# Shaping a nanobody against phosphoesterase HXTX

One helix glutamate stands out at this site on our target, the bacterial phosphoesterase HXTX: it meets a tyrosine and two leucines of the starting nanobody.

Target sequence: MKTLHPLILTAKIADADLQPFDDLRQKHFPPDRNFLRAHLTMFHRLPGEYIDKIIEDLQDVAEVHSATAEVSGIRHLGAGVAFTITSPELLEIHLRLKQVWRPWLGGQDMQKWQPHITIQNKVSRTTADATYQKLAAEFRPHSIEIVGLDLWRYMGGPWEHNTSQAFRPWLDR

Starting nanobody: QVQLVESGGGLVQAGGSLRLSCAASGSDFSKKDFGWYRQAPGKQRELVAAIFKSGTTYYADSVKGRFTLSRDNAKNTVYLQMNSLKPEDTAVYYCNVLLRGLYWGQGTQVTVSS

This is the structural model for those sequences.
Amino acid sequence: MKTLHPLILTAKIADADLQPFDDLRQKHFPPDRNFLRAHLTMFHRLPGEYIDKIIEDLQDVAEVHSATAEVSGIRHLGAGVAFTITSPELLEIHLRLKQVWRPWLGGQDMQKWQPHITIQNKVSRTTADATYQKLAAEFRPHSIEIVGLDLWRYMGGPWEHNTSQAFRPWLDR
Amino acid sequence: QVQLVESGGGLVQAGGSLRLSCAASGSDFSKKDFGWYRQAPGKQRELVAAIFKSGTTYYADSVKGRFTLSRDNAKNTVYLQMNSLKPEDTAVYYCNVLLRGLYWGQGTQVTVSS
């Protein structure tokens, strides 16, 4: 099904953990092509015509506690650089949503999900090589906190935030 | 409120087979999604297979084609058939409910000798 109102789903990263990636994106993404903050995409094109059902499904899977993800590597994209993300909890959410949403999903969202945070794209191979070599030399695996899910409307380049579904915080009770 | 008990582990030679069982007690088994996980010494627990209430399955790349997951709603049991076992499959195997499984059982040890 082709949609006239595509939606995007991202994992919501805690602000303090997102900031270093967003700083790298501001530095390395071409400024005239950089409409977005750093993000971790889960689904690229969902049908906005079914937004109420999508929100219900998001509310259901968001009844979980906040989780950690590992920034486990760095990947050369050819025309840019991304960090590889590993999260058992996000994998389970992604698998559940994928099986529910399967009739709506296009080819990109039907492929094996490879979670990543892009900090550079749309540059020359030479520029990407230099960024990759520098960041790879400095890279150390570390953890980030996933605190929810964000749903966006695609606006032809920039994204318009629609709604967030927060995960449960850990309570001292 | 699902209680889960793993069984069926053991020692087997490489190339052999084992069938793990996950017996659930409590209500609503048919409405829940289940996963089999494994944890080798010094490693993090990983999801190796999942079966959804719809019957749809997922397998990690490391086990795809060798492991088969099934569920029997009448017996409240999830089965993991493990074929063509390799030494790297050696681990304690756990079952749990996907997404909301906060408590882990003792698991069942699988040891694959070369």
């Amino acid at each position: 099904m082709k949609t006239l109102h595509p939606l995007i789903l991202t994992a919501k990263i805690a602000d303090a953990d997102l900031q270093p990636f967003d700083d790298l994106r501001q530095k390395h993404f071409p400024p005239d092509r950089n409409f977005l903050r750093a993000h971790l995409t889960m689904f690229h094109r969902l049908p906005g015509e079914y937004i109420d059902k999508i929100i219900e499904d998001l509310q259901d899977v968001a009844e979980v506690h906040s989780a950690t993800a590992e920034v486990s590597g760095i990947r050369h994209l050819g025309a840019g650089v991304a960090f590889t993300i590993t999260s058992p909890e996000l994998l389970e959410i992604h698998l559940r949503l994928k099986q529910v949403w399967r009739p709506w999903l296009g080819g990109q969202d039907m492929q094996k999900w490879q979670p990543h945070i892009t900090i550079q794209n749309k540059v020359s191979r030479t520029t990407a090589d230099a960024t990759y070599q520098k960041l790879a030399a400095e890279f150390r695996p570390h953890s980030i906190e996933i605190v929810g899910l964000d749903l966006w409307r695609y606006m032809g380049g920039p994204w318009e935030h629609n709604t967030s579904q927060a995960f449960r915080p850990w309570l001292d009770r | 409120q699902v209680q889960l008990v793993e069984s069926g582990g053991g020692l087997v030679q490489a190339g052999g087979s084992l069938r793990l069982s996950c017996a659930a007690s409590g209500s609503d088994f048919s409405k829940k999604d289940f996963g089999w996980y494994r944890q080798a010494p010094g490693k993090q627990r990983e999801l190796v297979a999942a079966i959804f209430k719809s019957g749809t399955t997922y397998y990690a790349d490391s086990v795809k084609g060798r492991f088969t997951l099934s569920r029997d709603n009448a017996k409240n049991t999830v089965y993991l058939q493990m074929n063509s076992l390799k030494p790297e499959d050696t681990a304690v195997y756990y079952c749990n409910v996907l997404l909301r499984g906060l408590y882990w059982g003792q698991g069942t040890q699988v040891t694959v000798s070369s």

Every structure here, and every gain or loss in binding, is computed rather than measured. Numbering runs sequentially along each chain, without an antibody scheme. Each step mutates the baseline, the best binder so far.

## Step 1: serine 54 to aspartate, glycine 101 to arginine

Problem: What's the binding verdict on this pair?

Solution: Favorable, with stronger predicted binding. In CDR3, glycine makes no steady contact, whereas Arg101 forms a salt bridge with target Glu92, rests against Glu89 and hydrogen-bonds to its backbone. In CDR2, Asp54 keeps serine's hydrogen bond to target Gln99.

Elsewhere, binder Leu102 gains contact with target Trp170, binder Phe52 leaves target Arg96, and binder Arg100 loses its hydrogen bond to the target's Glu63 backbone. A positive charge beside two glutamates plausibly helps, though neither mutation is tested alone. Both carry forward.

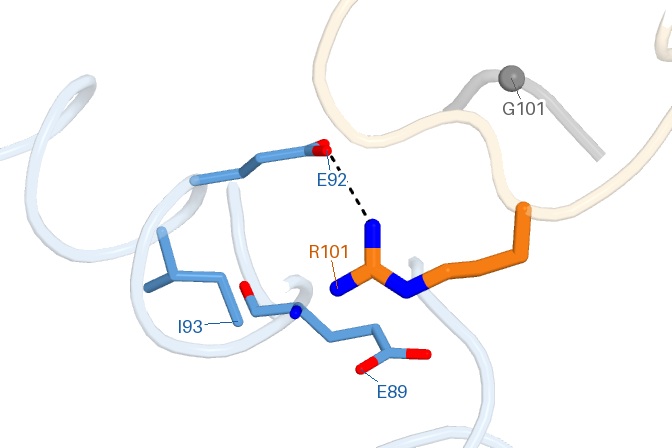
Glycine 101 to arginine near target Glu89, Glu92 and Ile93, with the old binder overlaid on the new pose (old side chain gray, new orange, target blue). Dashes in these pictures mark polar contacts in a single prediction; the text counts only contacts that most of the models share.

## Step 2: tyrosine 58 to phenylalanine, arginine 101 to threonine, leucine 102 to threonine

Problem: What do these mutations do to the strength of the complex?

Solution: They weaken it greatly in the prediction, and no reliable pose emerges. Short threonines probably cannot replace arginine at the target's glutamates or leucine at its Trp170. CDR2's Tyr58, which lies against target Leu95, also loses its hydroxyl.

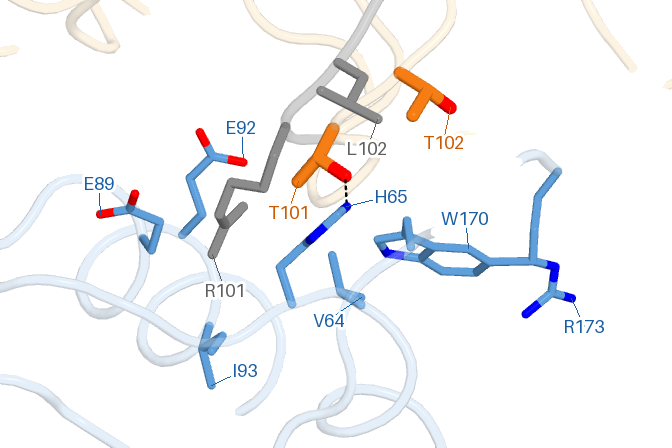
Arginine 101 and leucine 102 to threonine, with target Glu89, Glu92 and Trp170.

## Step 3: leucine 99 to tyrosine, arginine 100 to alanine, arginine 101 to asparagine

Problem: Does this trio favor binding or disfavor it?

Solution: It strongly disfavors predicted binding, leaving the pose uncertain. In the baseline's CDR3, Leu99 nestles among target Val61, Glu92, Ile93 and Arg96, with a backbone hydrogen bond to Glu92. Tyrosine may fit there poorly, and neutral asparagine cannot keep Arg101's salt bridge. Binder Arg100 has no steady contact to lose.

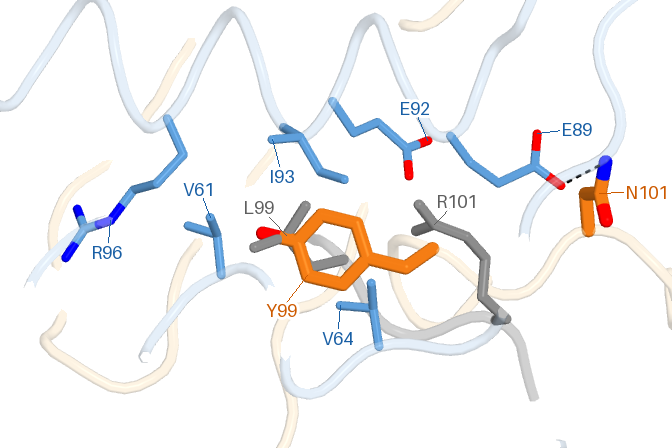
Leucine 99 to tyrosine and arginine 101 to asparagine, with target Val61, Glu89 and Glu92.

## Step 4: aspartate 28 to asparagine, glycine 55 to aspartate, threonine 56 to glycine

Problem: You might order this variant. Does it bind better or worse than the baseline?

Solution: Better; predicted binding improves. Binder positions 28 (CDR1) and 55 (CDR2) make no steady contact before or after, and position 56 only grazes target Gln99. Neighboring binder Asp54 now packs against Gln99, so the loop may settle differently, but the contacts do not fully explain the gain. All three mutations join the baseline.

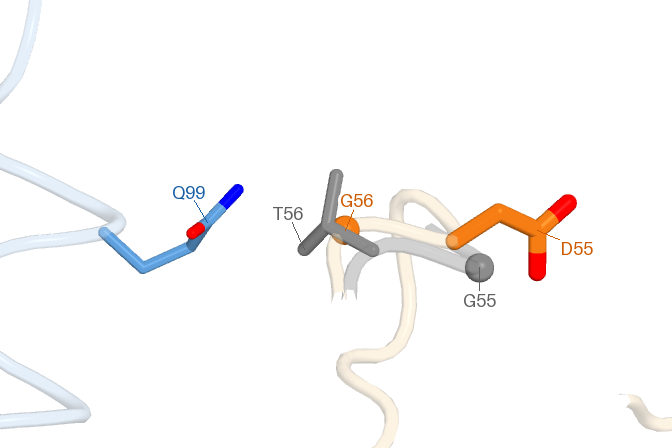
Threonine 56 to glycine and glycine 55 to aspartate, with target Gln99.

## Step 5: phenylalanine 52 to methionine, glycine 56 to leucine, leucine 99 to lysine

Problem: What's the verdict on these three?

Solution: Unfavorable, with far weaker predicted binding and no dependable pose. Lysine brings a charge to leucine's largely nonpolar niche beside target Arg96. In CDR2, methionine removes the ring covering target Leu95 and Gln99, and leucine may restrict the loop.

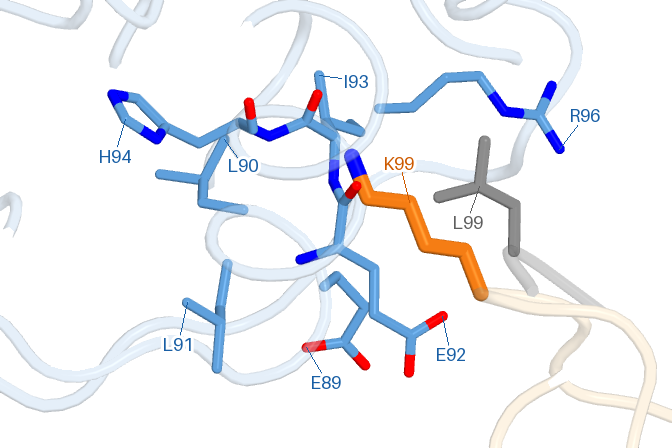
Leucine 99 to lysine, overlaid on the baseline pose near target Glu92, Ile93 and Arg96.

## Step 6: aspartate 33 to glutamate, leucine 99 to tyrosine

Problem: How does this pair affect the strength of the complex?

Solution: The modelled complex is much weaker, its geometry unresolved. CDR1's Asp33 forms a salt bridge with target Arg96; glutamate keeps the charge but may overshoot. Tyrosine could also crowd leucine's place against that same arginine.

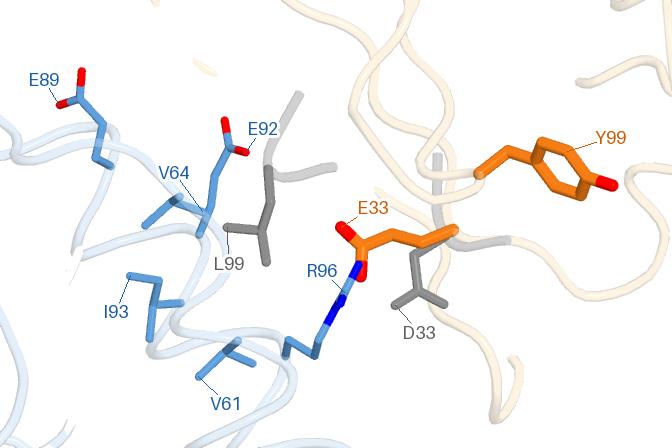
Leucine 99 to tyrosine and aspartate 33 to glutamate, overlaid on the baseline pose near target Ile93 and Arg96.

## Step 7: phenylalanine 52 to tyrosine, leucine 98 to tyrosine

Problem: Do two tyrosines favor binding or disfavor it?

Solution: They are predicted to disfavor it heavily. The binder's ring against target Leu95 and Gln99 gains a hydroxyl, while CDR3's Leu98, which only brushes target Glu92 and Arg96, grows bulkier. Crowding is possible, but there is no trustworthy pose to confirm it.

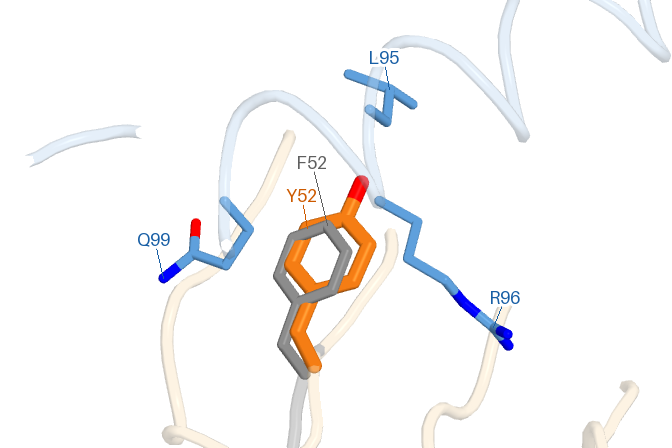
Phenylalanine 52 to tyrosine, overlaid on the baseline pose near target Leu95, Arg96 and Gln99.

## Step 8: phenylalanine 52 to methionine, leucine 98 to glutamate, leucine 102 to phenylalanine

Problem: Before ordering this variant, should you expect better or worse binding?

Solution: Expect far worse. The binder cannot be placed with confidence. The new glutamate may repel target Glu92, and the other mutations reshape the side chains that meet target Leu95 and Trp170.

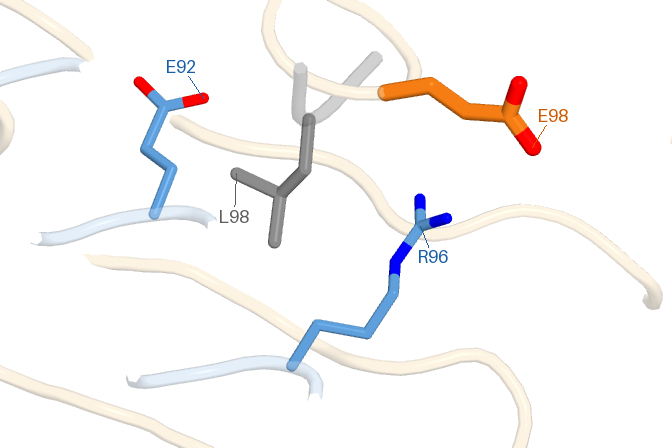
Leucine 98 to glutamate, overlaid on the baseline pose near target Glu92 and Arg96.

## Step 9: leucine 99 to tyrosine, leucine 102 to tyrosine

Problem: What's the binding verdict on this CDR3 pair?

Solution: Unfavorable, with much weaker computed binding. Binder Tyr99 keeps the backbone hydrogen bond and touches target Val64, Glu92 and Ile93, but loses Val61 and Arg96. Binder Tyr102 gives up target Trp170.

The effects spread: binder Asp54 releases target Gln99, and framework Asp61 loses its salt bridge to target Lys112. Binder Phe52 regains target Arg96, and binder Lys53 pairs with target Asp60 but nears the like-charged Arg96. The larger rings seem to shift the whole interface.

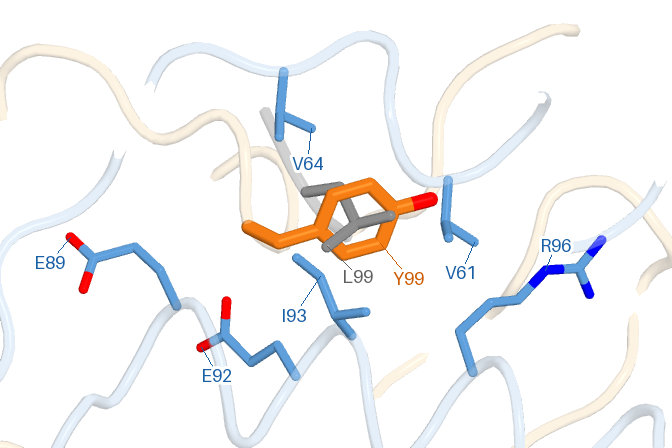
Leucine 99 to tyrosine, with target Val61, Val64, Glu92, Ile93 and Arg96.

## Step 10: aspartate 54 to asparagine, glycine 56 to alanine, leucine 102 to tyrosine

Problem: What does this set do to the strength of the complex?

Solution: It is predicted to weaken it. Binder Asn54 loses aspartate's hydrogen bond and, like Ala56, only skims target Gln99. Tyrosine again fails to hold target Trp170, so either loss could contribute.

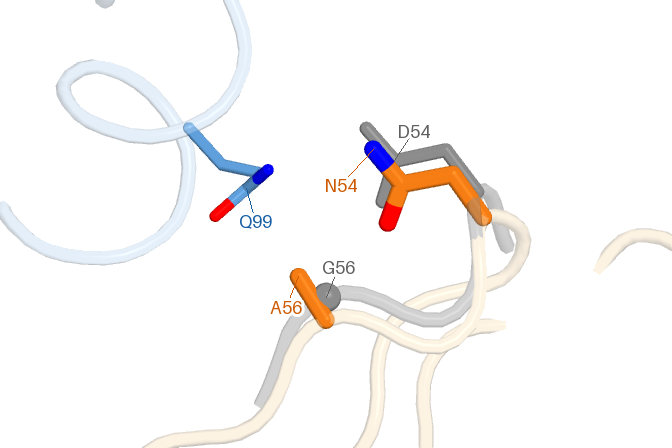
Aspartate 54 to asparagine and glycine 56 to alanine, with target Gln99.

## Step 11: aspartate 54 to serine, glycine 56 to serine, leucine 102 to glycine

Problem: Do these mutations favor binding or disfavor it?

Solution: They sharply disfavor modelled binding. Both serines hydrogen-bond to target Gln99, although aspartate's packing is gone, and glycine has no side chain to offer target Trp170. An extra hydrogen bond apparently cannot make up for the lost packing.

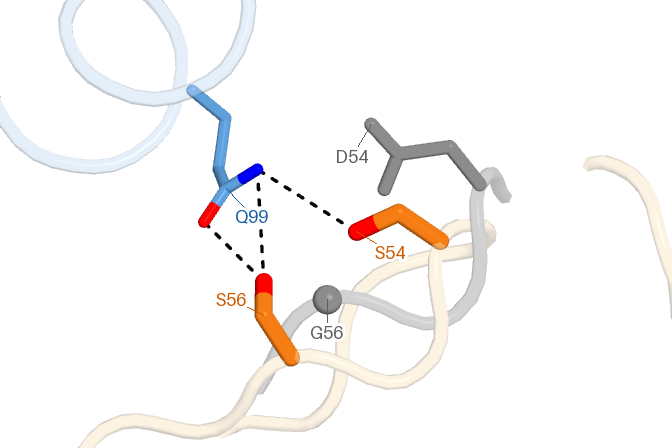
Aspartate 54 and glycine 56 to serine, with target Gln99.

## Step 12: tyrosine 58 to phenylalanine, leucine 98 to isoleucine, leucine 102 to methionine

Problem: If you order this variant, is it likely to bind better or worse?

Solution: Worse; predicted binding drops steeply. Binder Phe58 still meets target Leu95, and binder Ile98 makes fuller contact with target Glu92, but flexible methionine does not stay on target Trp170. That loss may matter, though the contacts hardly explain so large a drop.

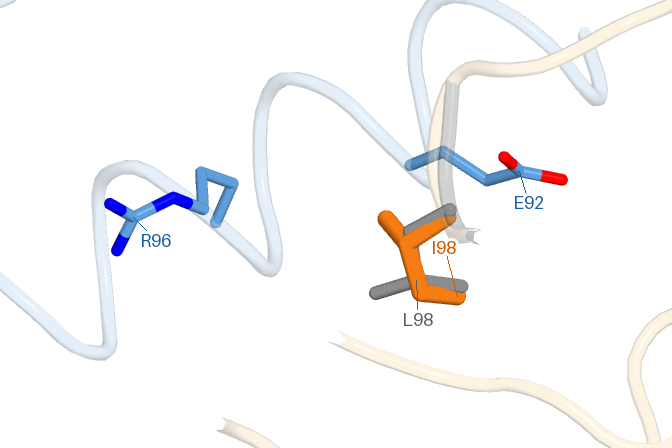
Leucine 98 to isoleucine, with target Glu92 and Arg96.

## Step 13: aspartate 33 to serine, leucine 99 to phenylalanine, leucine 102 to phenylalanine

Problem: What's the verdict on this combination?

Solution: Unfavorable, with far weaker predicted binding and no settled pose. Serine removes the charge that pairs with target Arg96. The phenylalanines remain hydrophobic, but flat rings may fit poorly where branched leucines meet target Ile93 and Trp170.

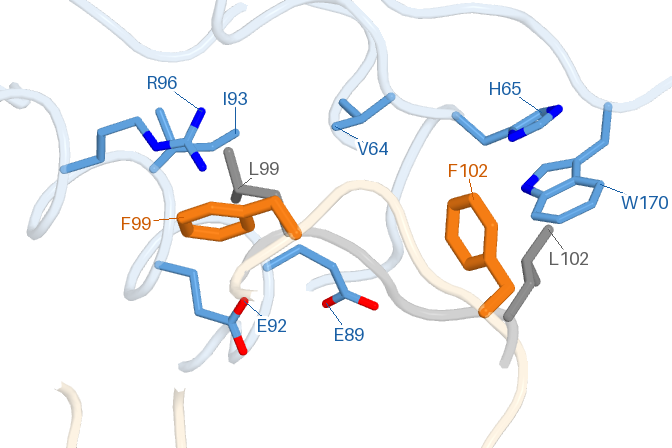
Leucines 99 and 102 to phenylalanine, overlaid on the baseline pose near target Ile93, Arg96 and Trp170.

## Step 14: phenylalanine 52 to leucine, tyrosine 58 to arginine, leucine 99 to arginine

Problem: What happens to the strength of the complex?

Solution: Its computed strength falls greatly, and no convincing pose appears. Both binder rings against target Leu95 disappear. Arginine at binder position 99 probably suits the nonpolar target Val61 and Ile93 poorly, even with Glu92 nearby.

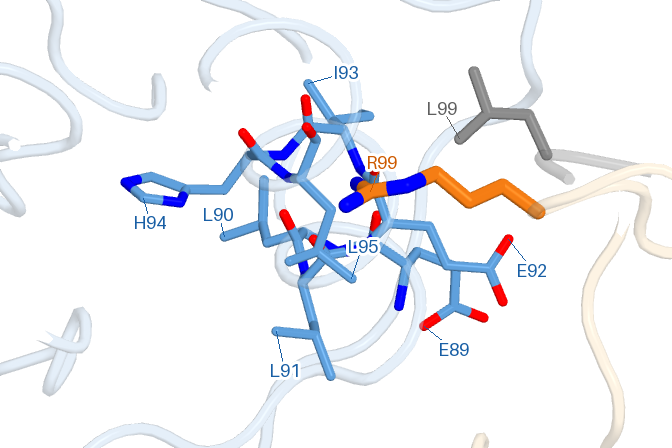
Leucine 99 to arginine, overlaid on the baseline pose near target Glu92, Ile93 and Leu95.

## Step 15: lysine 31 to serine, arginine 101 to threonine, leucine 102 to threonine

Problem: Is binding favored or disfavored here?

Solution: Disfavored, by prediction. Baseline Arg101 now forms salt bridges with both target Glu89 and Glu92; threonine keeps neither, and binder Thr102 loses target Trp170. CDR1 position 31 has no steady contact either way, so the CDR3 losses are the likelier cause.

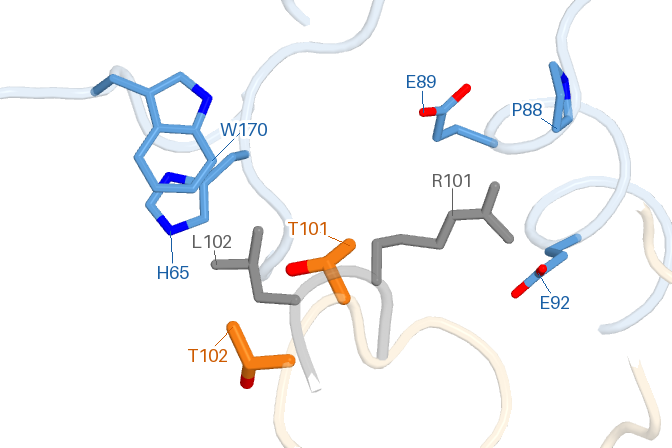
Arginine 101 and leucine 102 to threonine, with target Glu89, Glu92 and Trp170.

## Step 16: aspartate 33 to glutamine, aspartate 54 to asparagine

Problem: You are weighing an order. Does this variant bind better or worse?

Solution: Much worse, in the prediction, with its placement unclear. Neutral amides replace two acids, ruling out the salt bridge to target Arg96 and perhaps loosening the hold on target Gln99, as in step 10.

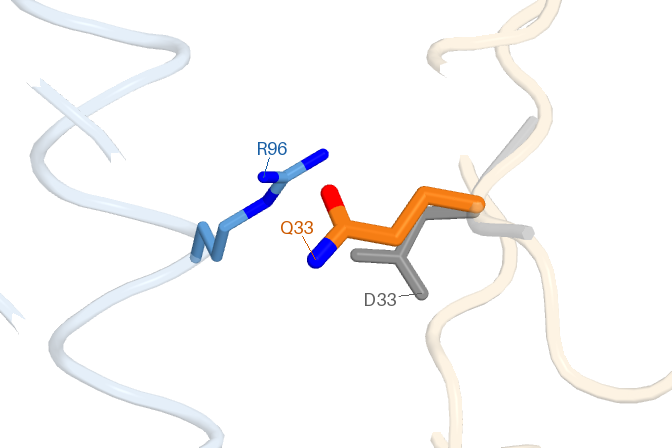
Aspartate 33 to glutamine, overlaid on the baseline pose near target Arg96.

## Step 17: aspartate 54 to glutamate, leucine 99 to threonine

Problem: What's the binding verdict on these two?

Solution: Unfavorable, with far weaker modelled binding. Binder Thr99 keeps the backbone hydrogen bond and contact with target Glu92 and Ile93, but no longer reaches Val61 or Arg96. Binder Glu54 scarcely meets target Gln99, and binder Lys53 approaches the like-charged Arg96. Side-chain length plausibly matters at both positions.

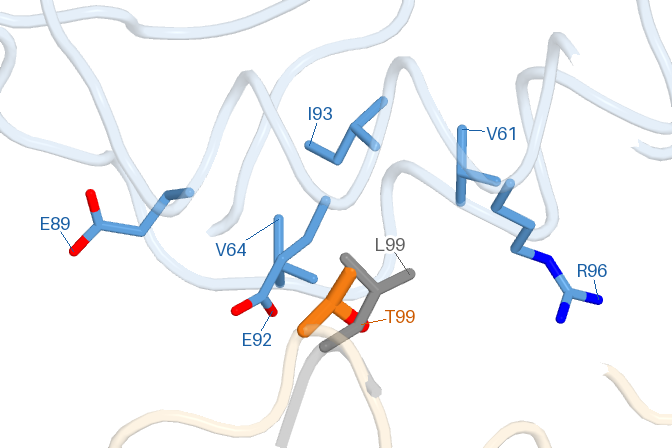
Leucine 99 to threonine, with target Val61, Glu92, Ile93 and Arg96.

## What this target wants from a binder

The best design comes from step 4 and carries its three mutations plus the two from step 1. Its predicted binding is far better than the starting nanobody's, with moderate confidence in the modelled interface.

Final sequence: QVQLVESGGGLVQAGGSLRLSCAASGSNFSKKDFGWYRQAPGKQRELVAAIFKDDGTYYADSVKGRFTLSRDNAKNTVYLQMNSLKPEDTAVYYCNVLLRRLYWGQGTQVTVSS

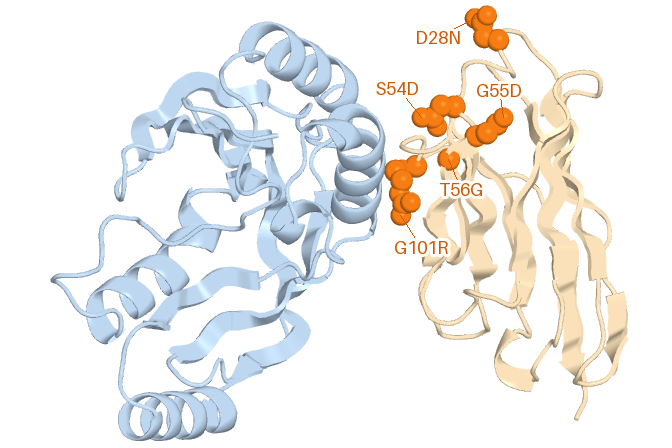
The final complex, target pale blue and binder pale orange, with side chains that differ from the start as orange spheres.

Because the mutations always come in groups, preferences at single positions are inferences. The predictions favor a snug nonpolar center: binder Leu99 against target Val61 and Ile93, binder Leu102 against target Trp170, and the binder's aromatic Phe52 and Tyr58 over target Leu95.

Around that center, they favor matched polar partners: binder Arg101 for target Glu89 and Glu92, and the binder's short, acidic Asp33 and Asp54 for target Arg96 and Gln99, respectively. Framework Tyr37 and Asp61, never mutated, add a hydrogen bond to target Glu92 and a salt bridge to target Lys112.

The predictions argue against aromatic, charged or smaller residues at binder position 99, against replacing its Leu102 or Phe52, and against neutralizing or lengthening its aspartates at 33 and 54.